Client: The target is a bacterial bAvd-like domain-containing protein: MKESPIFVKTFDLLKWVIGHTEKFPKTQRFFLAKRINDALFDFYELIGEAAKIKERQIVLLQQADVRLQRLKHYFRLALELRYVSFDQYTFLVKDAGEVGRLLGGWMKSLDNTRNHREGGSAGQR

The starting nanobody, numbered sequentially along its chain, is: QVQLVESGGGSVQAGGSLRLSCAASGYTDSYITMAWFRQAPGKGDERVAVILKVDGLTNYADSVKGRFTISQDNAKNTVYLQMNSLKPEDTALYYCASGNIDSGGEWIYNWGQGTQVTVSS

Backbone model:
């Protein structure tokens, strides 16, 4: 029984991110660390909902994409505040990029299905 | 496979400047960072500067901060190292490296052959 790659990679990214944000200065654990963790937990929850709720899949995945962008932006702030290293930031960007490509592929598959359901040729792009 | 070719090395007096270039060819979409390393005689390798391809974010070793600047021209697939206020301690073989992460999460580097920089007092 194999989980979809996007769920496996996101869970691994969660473990990695939490391992770093828990080491932030105490003053930031309820602020920047929380913002970072929330973005990734929200992403994981949104893709989970999209897998179960067919009629809202595309909207949920679009909302997930927003959370992924927030994650990258807040991690960039952590880098500039020197809470993470350049190499740690680079790893995050690479891993989040891989998750983003999987998300993009999922959204494209839903667009193709919607276009074929009506039997029309509209939306060919 | 990325191929890297360095140029711009040479001899200069202390206080002088040099500009190194690193031209990348082949699968230039396969790397996420470019870095400059140096190896002085009898010493280990030191990463002196690194640049993230996607957004141009940079990082420097403390030994060169404020004196060296890494930059990129993505249209030419070329990375530069501007070295100012050179010191005899900067004498080393300078080489560029492209970095990526393999499927197992390990950093993989592809290395150039290097260009010699010699700083005389």
């Amino acid at each position: 029984m194999k989980e979809s790659p996007i769920f496996v990679k996101t869970f691994d990214l969660l473990k990695w991110v939490i391992g770093h944000t828990e080491k932030f200065p105490k003053t930031q654990r309820f602020f920047l660390a929380k913002r970072i963790n929330d973005a990734l937990f929200d992403f994981y929850e949104l893709i989970g909902e999209a897998a179960k709720i067919k009629e809202r899949q595309i909207v949920l995945l679009q909302q997930a994409d927003v959370r992924l962008q927030r994650l990258k932006h807040y991690f960039r702030l952590a880098l500039e505040l020197r809470y993470v290293s350049f190499d740690q930031y680079t790893f995050l960007v690479k891993d989040a990029g891989e998750v983003g490509r999987l998300l993009g592929g999922w959204m494209k598959s839903l667009d193709n299905t919607r276009n074929h359901r009506e039997g029309g040729s509209a939306g060919q792009r | 496979q990325v191929q890297l070719v360095e140029s711009g090395g040479g001899s200069v007096q202390a206080g002088g400047s040099l500009r190194l270039s690193c031209a990348a060819s082949g699968y230039t979409d396969s790397y996420i960072t470019m870095a400059w390393f140096r190896q002085a005689p009898g010493k280990g390798d030191e990463r002196v500067a690194v640049i993230l391809k996607v957004d141009g974010l940079t990082n420097y070793a403390d030994s060169v901060k404020g004196r060296f600047t890494i930059s990129q021209d993505n249209a030419k697939n070329t990375v530069y190292l501007q070295m100012n206020s050179l010191k005899p301690e900067d004498t080393a073989l300078y080489y560029c490296a492209s970095g990526n992460i393999d499927s197992g999460g390990e950093w993989i580097y592809n290395w150039g052959q290097g260009t010699q920089v010699t700083v005389s007092s």

Consultant: Every structure and binding effect discussed here is a computed prediction, not a measurement.

Client: What does T33S/L57F/N100G/I101Y do to the nanobody?

Consultant: The combination is predicted to be harmful. It alters all three CDR loops, but neither the starting design nor this candidate settles into a reliable position on the target, so contacts cannot explain the result. The start remains the running best.

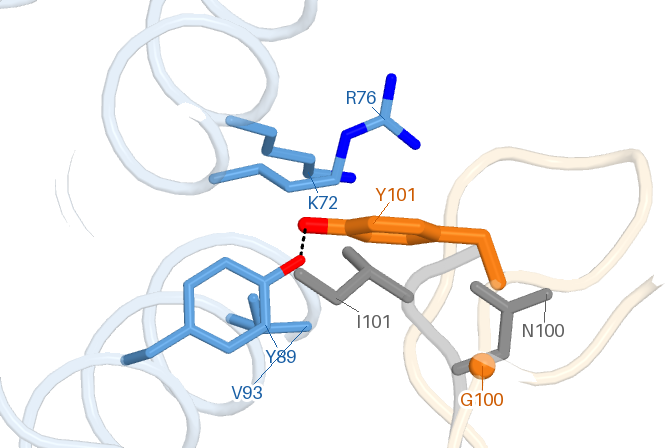
I101Y and N100G near target K72, R76, Y89 and V93, with the old binder laid onto the new pose, old side chains gray, new ones orange and target residues blue. In every panel, a dashed line is a polar contact in that particular model; the text counts only contacts that most of the models share.

Client: What about V50I/L52W, both in CDR2?

Consultant: The modelled interface deteriorates. Both substitutions add hydrophobic bulk, yet the nanobody's placement stays uncertain, and neither can be singled out as the cause.

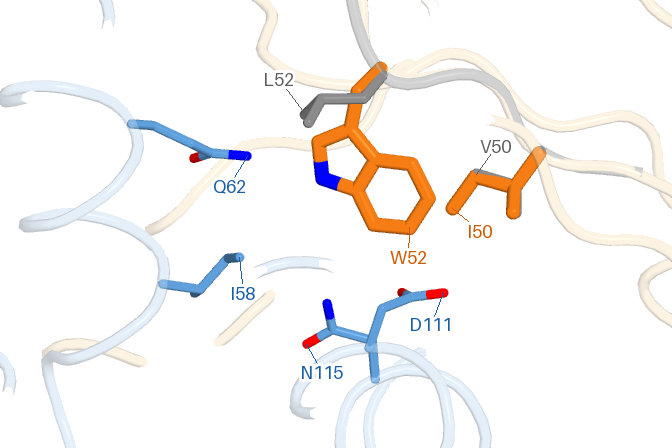
L52W and V50I near target I58, Q62, D111 and N115, with the old binder laid onto the new pose.

Client: And I101V alone?

Consultant: That is predicted to be harmful. It trims one carbon from a CDR3 side chain, but with no dependable pose before or after, I cannot point to a lost contact.

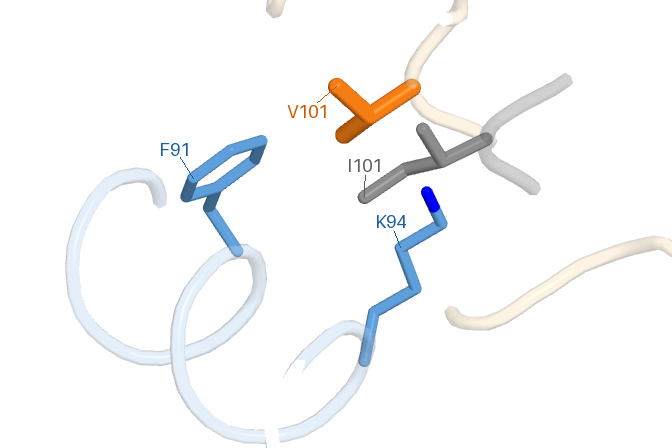
I101V with target F91 and K94.

Client: How does L57R fare?

Consultant: With this positive charge replacing a CDR2 leucine, the modelled interface deteriorates. Again there are no trustworthy contacts to interpret, and the start is still the running best.

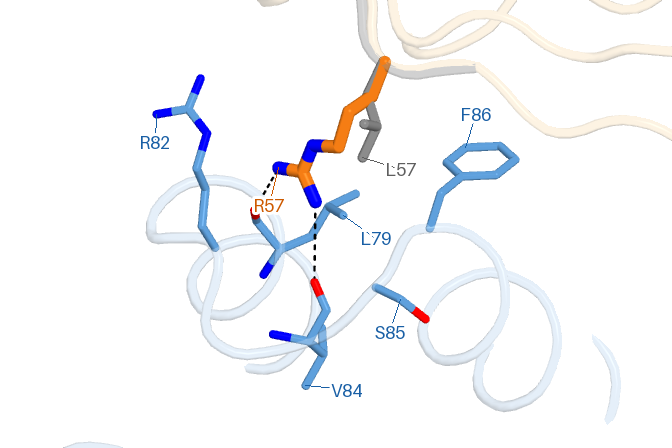
L57R near target L79, R82, V84, S85 and F86, with the old binder laid onto the new pose.

Client: Suppose we take V50I/D102N?

Consultant: The modelled interface improves, and a credible pose appears. In CDR2, I50 rests against target F86, while N102 in CDR3 grazes target F91. The longer hydrophobic side chain may reach the aromatic ring better, and removing a negative charge may suit a surface that includes target D87 and D95. The credit cannot be divided, and both substitutions enter the running best.

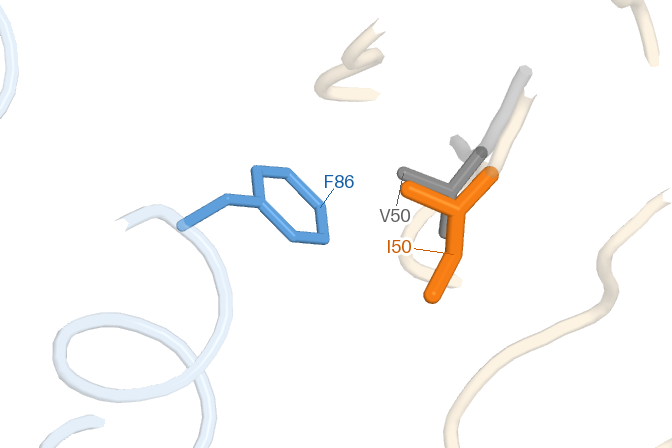
V50I with target F86.

Client: From there, what does N100E do?

Consultant: It is predicted to be very harmful. N100 in CDR3 lies just within reach of target K94, so glutamate might seem a natural partner for that lysine. Instead the pose becomes unreliable, which the one light contact does not explain.

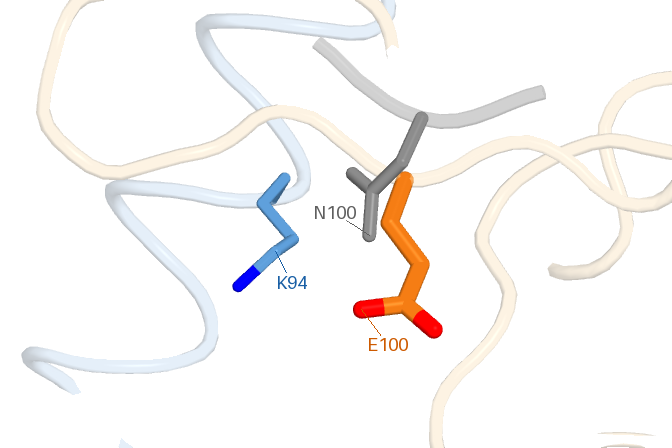
N100E with target K94.

Client: What happens with I50F/S103G?

Consultant: The modelled interface deteriorates sharply. I50 sits against target F86 and S103 brushes target F91, but the candidate has no well-defined placement. Phenylalanine may be too bulky there, or glycine may loosen CDR3; the pair cannot tell us which.

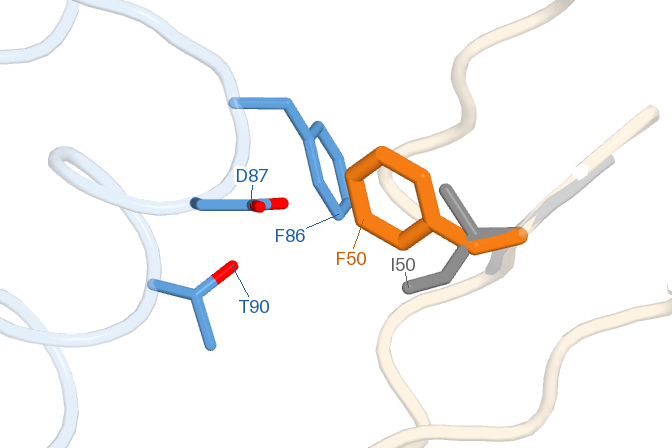
I50F near target F86, D87 and T90, with the candidate laid onto the earlier design's pose.

Client: And L57D/N59M in CDR2?

Consultant: This pair is predicted to be strongly harmful. L57 nestles among target R76, F86 and Y89, and N59 also leans on F86. With both replaced, no convincing pose remains. Aspartate could in principle pair with the arginine, but it is a poor fit for two aromatic rings. That is a plausible cause, though methionine may contribute.

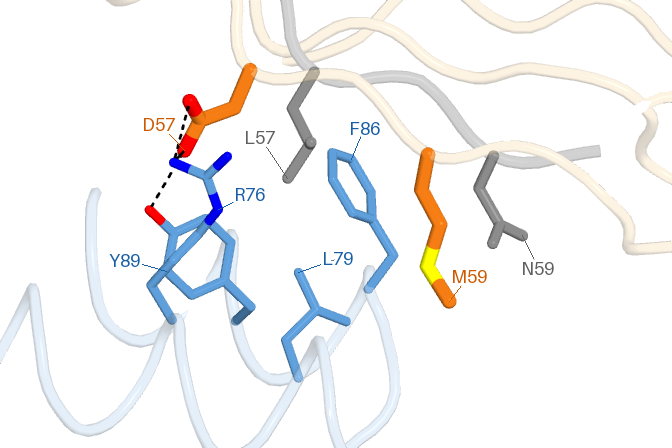
L57D and N59M with target R76, L79, F86 and Y89.

Client: What do you expect from I101V/S103N?

Consultant: Conservative as it looks, it is predicted to be very harmful. I101 lies against target T90 and F91, with S103 at the edge of F91, and the candidate loses its defined pose. Valine may cover that patch less well, although the asparagine could also be responsible.

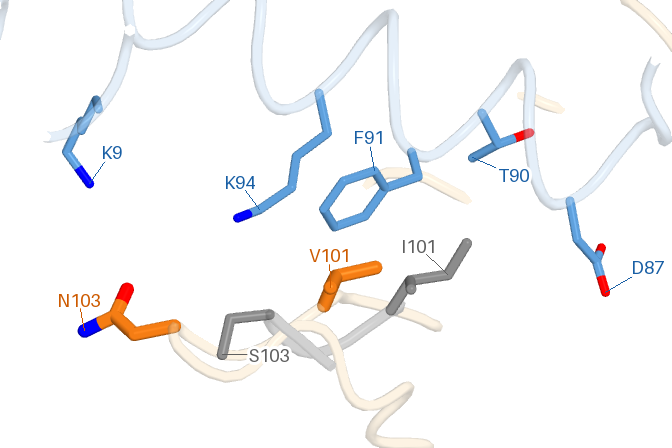
I101V and S103N with target K9, D87, T90, F91 and K94.

Client: How about I101E?

Consultant: The modelled interface deteriorates severely, leaving the placement uncertain. This lone substitution puts a carboxylate where isoleucine meets target T90 and F91. I infer that a charge is unwelcome on that largely nonpolar patch, particularly with target D87 nearby.

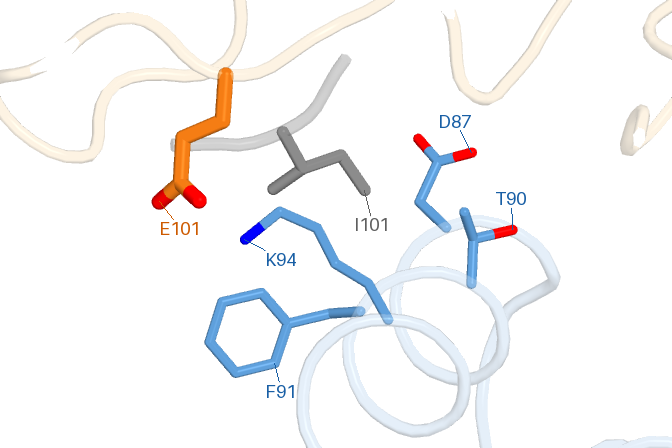
I101E near target D87, T90, F91 and K94, with the candidate laid onto the earlier design's pose.

Client: What does I50N do?

Consultant: It is predicted to be harmful, and the pose is no longer dependable. Asparagine is close to isoleucine in size but polar, which suggests that target F86 prefers a hydrophobic partner here.

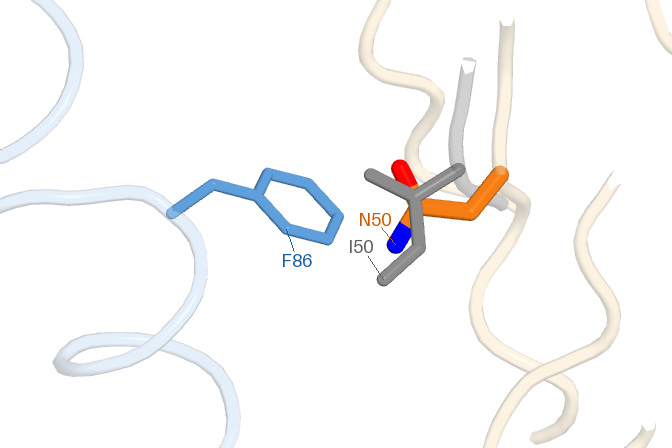
I50N with target F86.

Client: What about I50M/D55M/L57Y/T58V?

Consultant: The modelled interface deteriorates greatly. In the running best, I50 and L57 press on target F86, L57 also meets target R76 and Y89, D55 skims those same two, and T58 skims F86. Rebuilding this much of CDR2 leaves no reliable pose, perhaps because it disturbs the fit around the aromatic rings. No single substitution can be blamed, and the running best still carries only V50I/D102N.

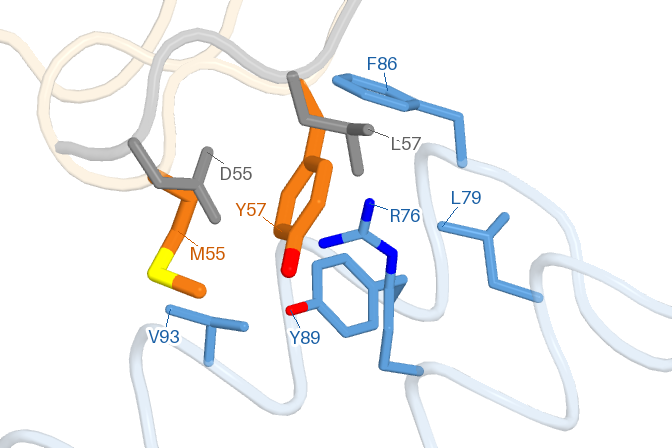
L57Y and D55M near target R76, L79, F86, Y89 and V93, with the candidate laid onto the earlier design's pose.

Client: And S103R?

Consultant: That is predicted to be very helpful. Serine only brushes target F91, whereas arginine lies against F91 and D12, forms a salt bridge with target D95 and hydrogen-bonds to the backbone of target D12. Its own backbone hydrogen-bonds to target W16, and nanobody N100 gains packing and a hydrogen bond with target K94.

Arginine's long stem can cover an aromatic ring while its charged tip reaches acidic and backbone oxygens, which probably anchors CDR3. S103R joins the running best.

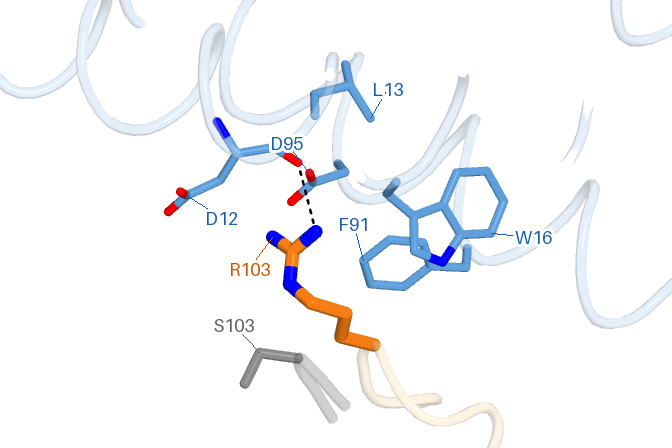
S103R with target D12, L13, W16, F91 and D95.

Client: What comes of I32F/M34V/N100E/I101Y?

Consultant: The modelled interface improves. In CDR1, F32 keeps isoleucine's contacts with target T90 and K94 and adds V93, while position 34 has no lasting target contact either way. E100 still lies along target K94, trading a hydrogen bond for a salt bridge. Y101 keeps target D87 and gains Q88, but gives up T90, F91 and a backbone hydrogen bond to K94. Nanobody T33 and L52 now meet target T90, as nanobody W107 leaves it.

All four substitutions are carried forward, with none individually credited. N100E alone was predicted to be very harmful earlier, so its effect may depend on its neighbors, perhaps including the R103 anchor.

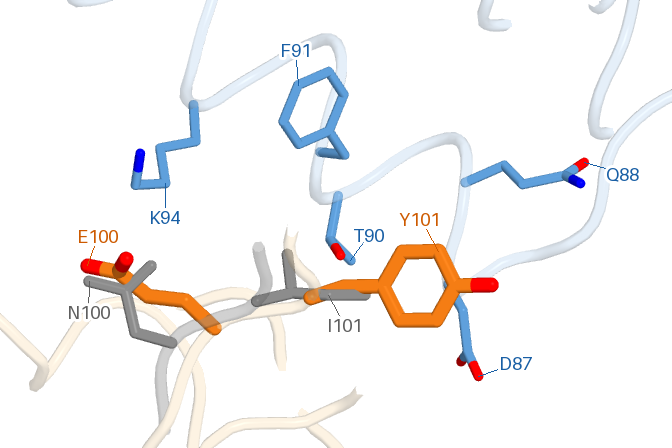
I101Y and N100E with target D87, Q88, T90, F91 and K94.

Client: Then what about E100D/Y101H?

Consultant: It is predicted to be strongly harmful. The shorter D100 keeps the salt bridge to target K94 but no longer packs against it, and H101 meets target F91 instead of D87 and Q88. Elsewhere, nanobody F32 loses target T90, and R103 loses both its packing and its hydrogen bond with target D12. The loop seems to shift, and the preserved charge pair is apparently not enough.

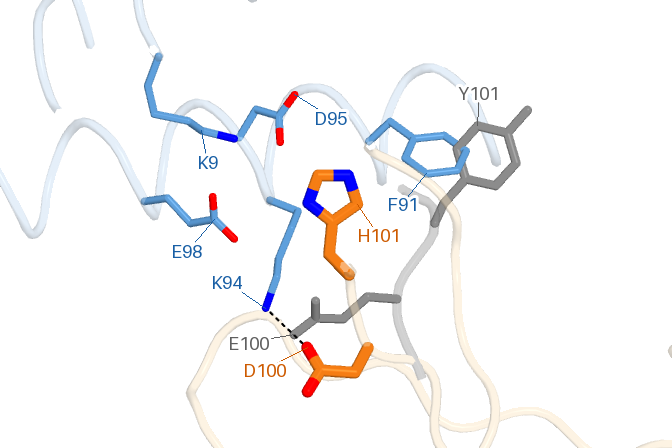
Y101H and E100D near target K9, F91, K94, D95 and E98, with the old binder laid onto the new pose.

Client: How does F32I/Y101F fare?

Consultant: The modelled interface deteriorates sharply. F32 spans target T90, V93 and K94, and Y101 rests on target D87 and Q88, but the candidate has no reliable placement. Losing the broad ring at 32 or the hydroxyl at 101 could matter. Isoleucine served at 32 in earlier designs, so any need for the ring would depend on context.

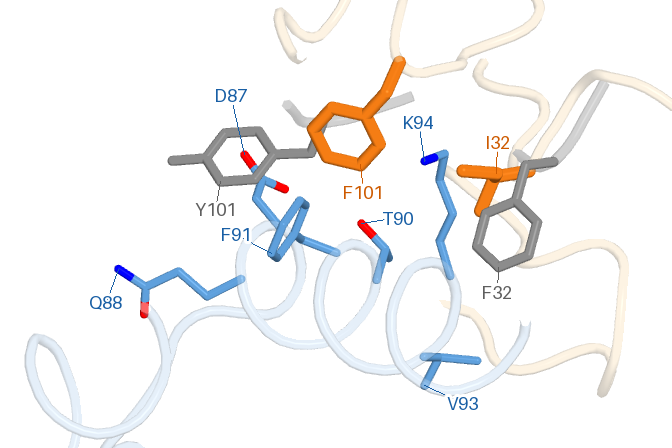
Y101F and F32I near target D87, Q88, T90, F91, V93 and K94, with the candidate laid onto the earlier design's pose.

Client: And S30K?

Consultant: It is predicted to be harmless, leaving the modelled interface about the same. Neither serine nor lysine at this CDR1 position makes lasting contact with the target, which probably explains the indifference. The running best keeps S30.

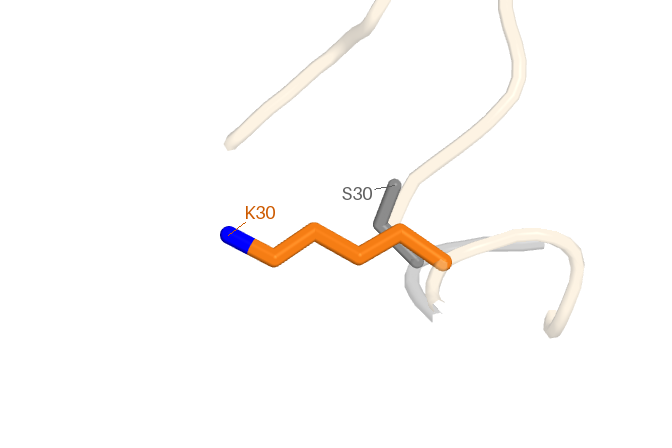
S30K, with no target residue close enough to be drawn.

Client: What does Y101F/R103G do?

Consultant: The pair is predicted to be harmful. F101 rests on target D87 and Q88 just as tyrosine does. G103 makes only a backbone hydrogen bond to target W16, giving up arginine's salt bridge with D95, hydrogen bond to D12 and packing on D12 and F91. That points toward the missing arginine, although the substitutions are not separated here.

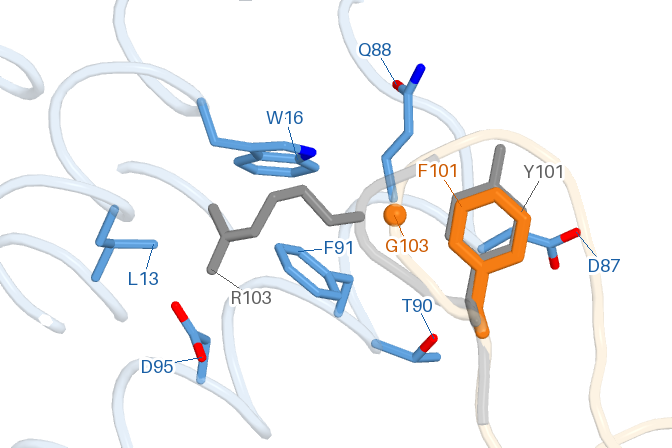
Y101F and R103G with target L13, W16, D87, Q88, T90, F91 and D95.

Client: Which design is best overall?

Consultant: The one carrying I32F/M34V/V50I/N100E/I101Y/D102N/S103R, with a confidently predicted interface that is greatly improved over the start. Its sequence is: QVQLVESGGGSVQAGGSLRLSCAASGYTDSYFTVAWFRQAPGKGDERVAIILKVDGLTNYADSVKGRFTISQDNAKNTVYLQMNSLKPEDTALYYCASGEYNRGGEWIYNWGQGTQVTVSS

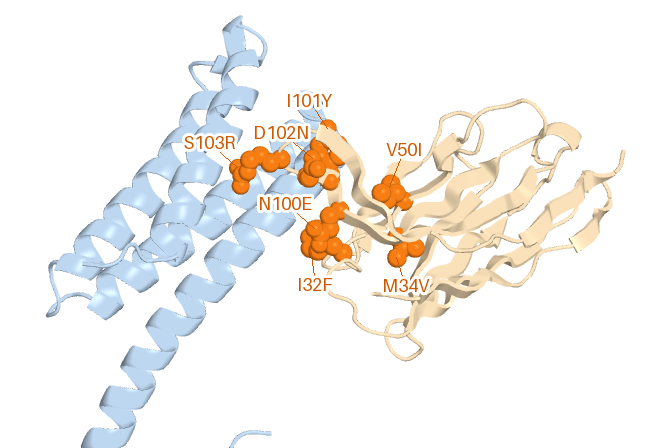
The whole final complex, with the target pale blue, the nanobody pale orange and side chains that differ from the start as orange spheres.

Client: So what does this target want from a binder?

Consultant: The predictions favor hydrophobic cover for its helical surface, bordered by well-placed charges. In the nanobody, aliphatic I50 and L57, along with N59, surround target F86. L57 also meets target R76 and Y89, and D55 hydrogen-bonds to Y89. L52, T33 and the aromatic F32 converge on target T90, with L52 and F32 also covering V93.

The clearest single gain is arginine at 103, reaching target D12, F91 and D95. Alongside it, the predictions favor glutamate at 100, long enough to lie along target K94 while pairing with it, and tyrosine at 101 against target D87 and Q88, though both gain support only in combination. Target D87 also takes a salt bridge from framework R47 and a hydrogen bond from W107.

They disfavor polar asparagine at 50, glutamate at 101, stripping the side chain from 103, and the tested replacements of L57. They also caution against trusting opposite charges alone, since glutamate at 100 is favored only with other changes around it.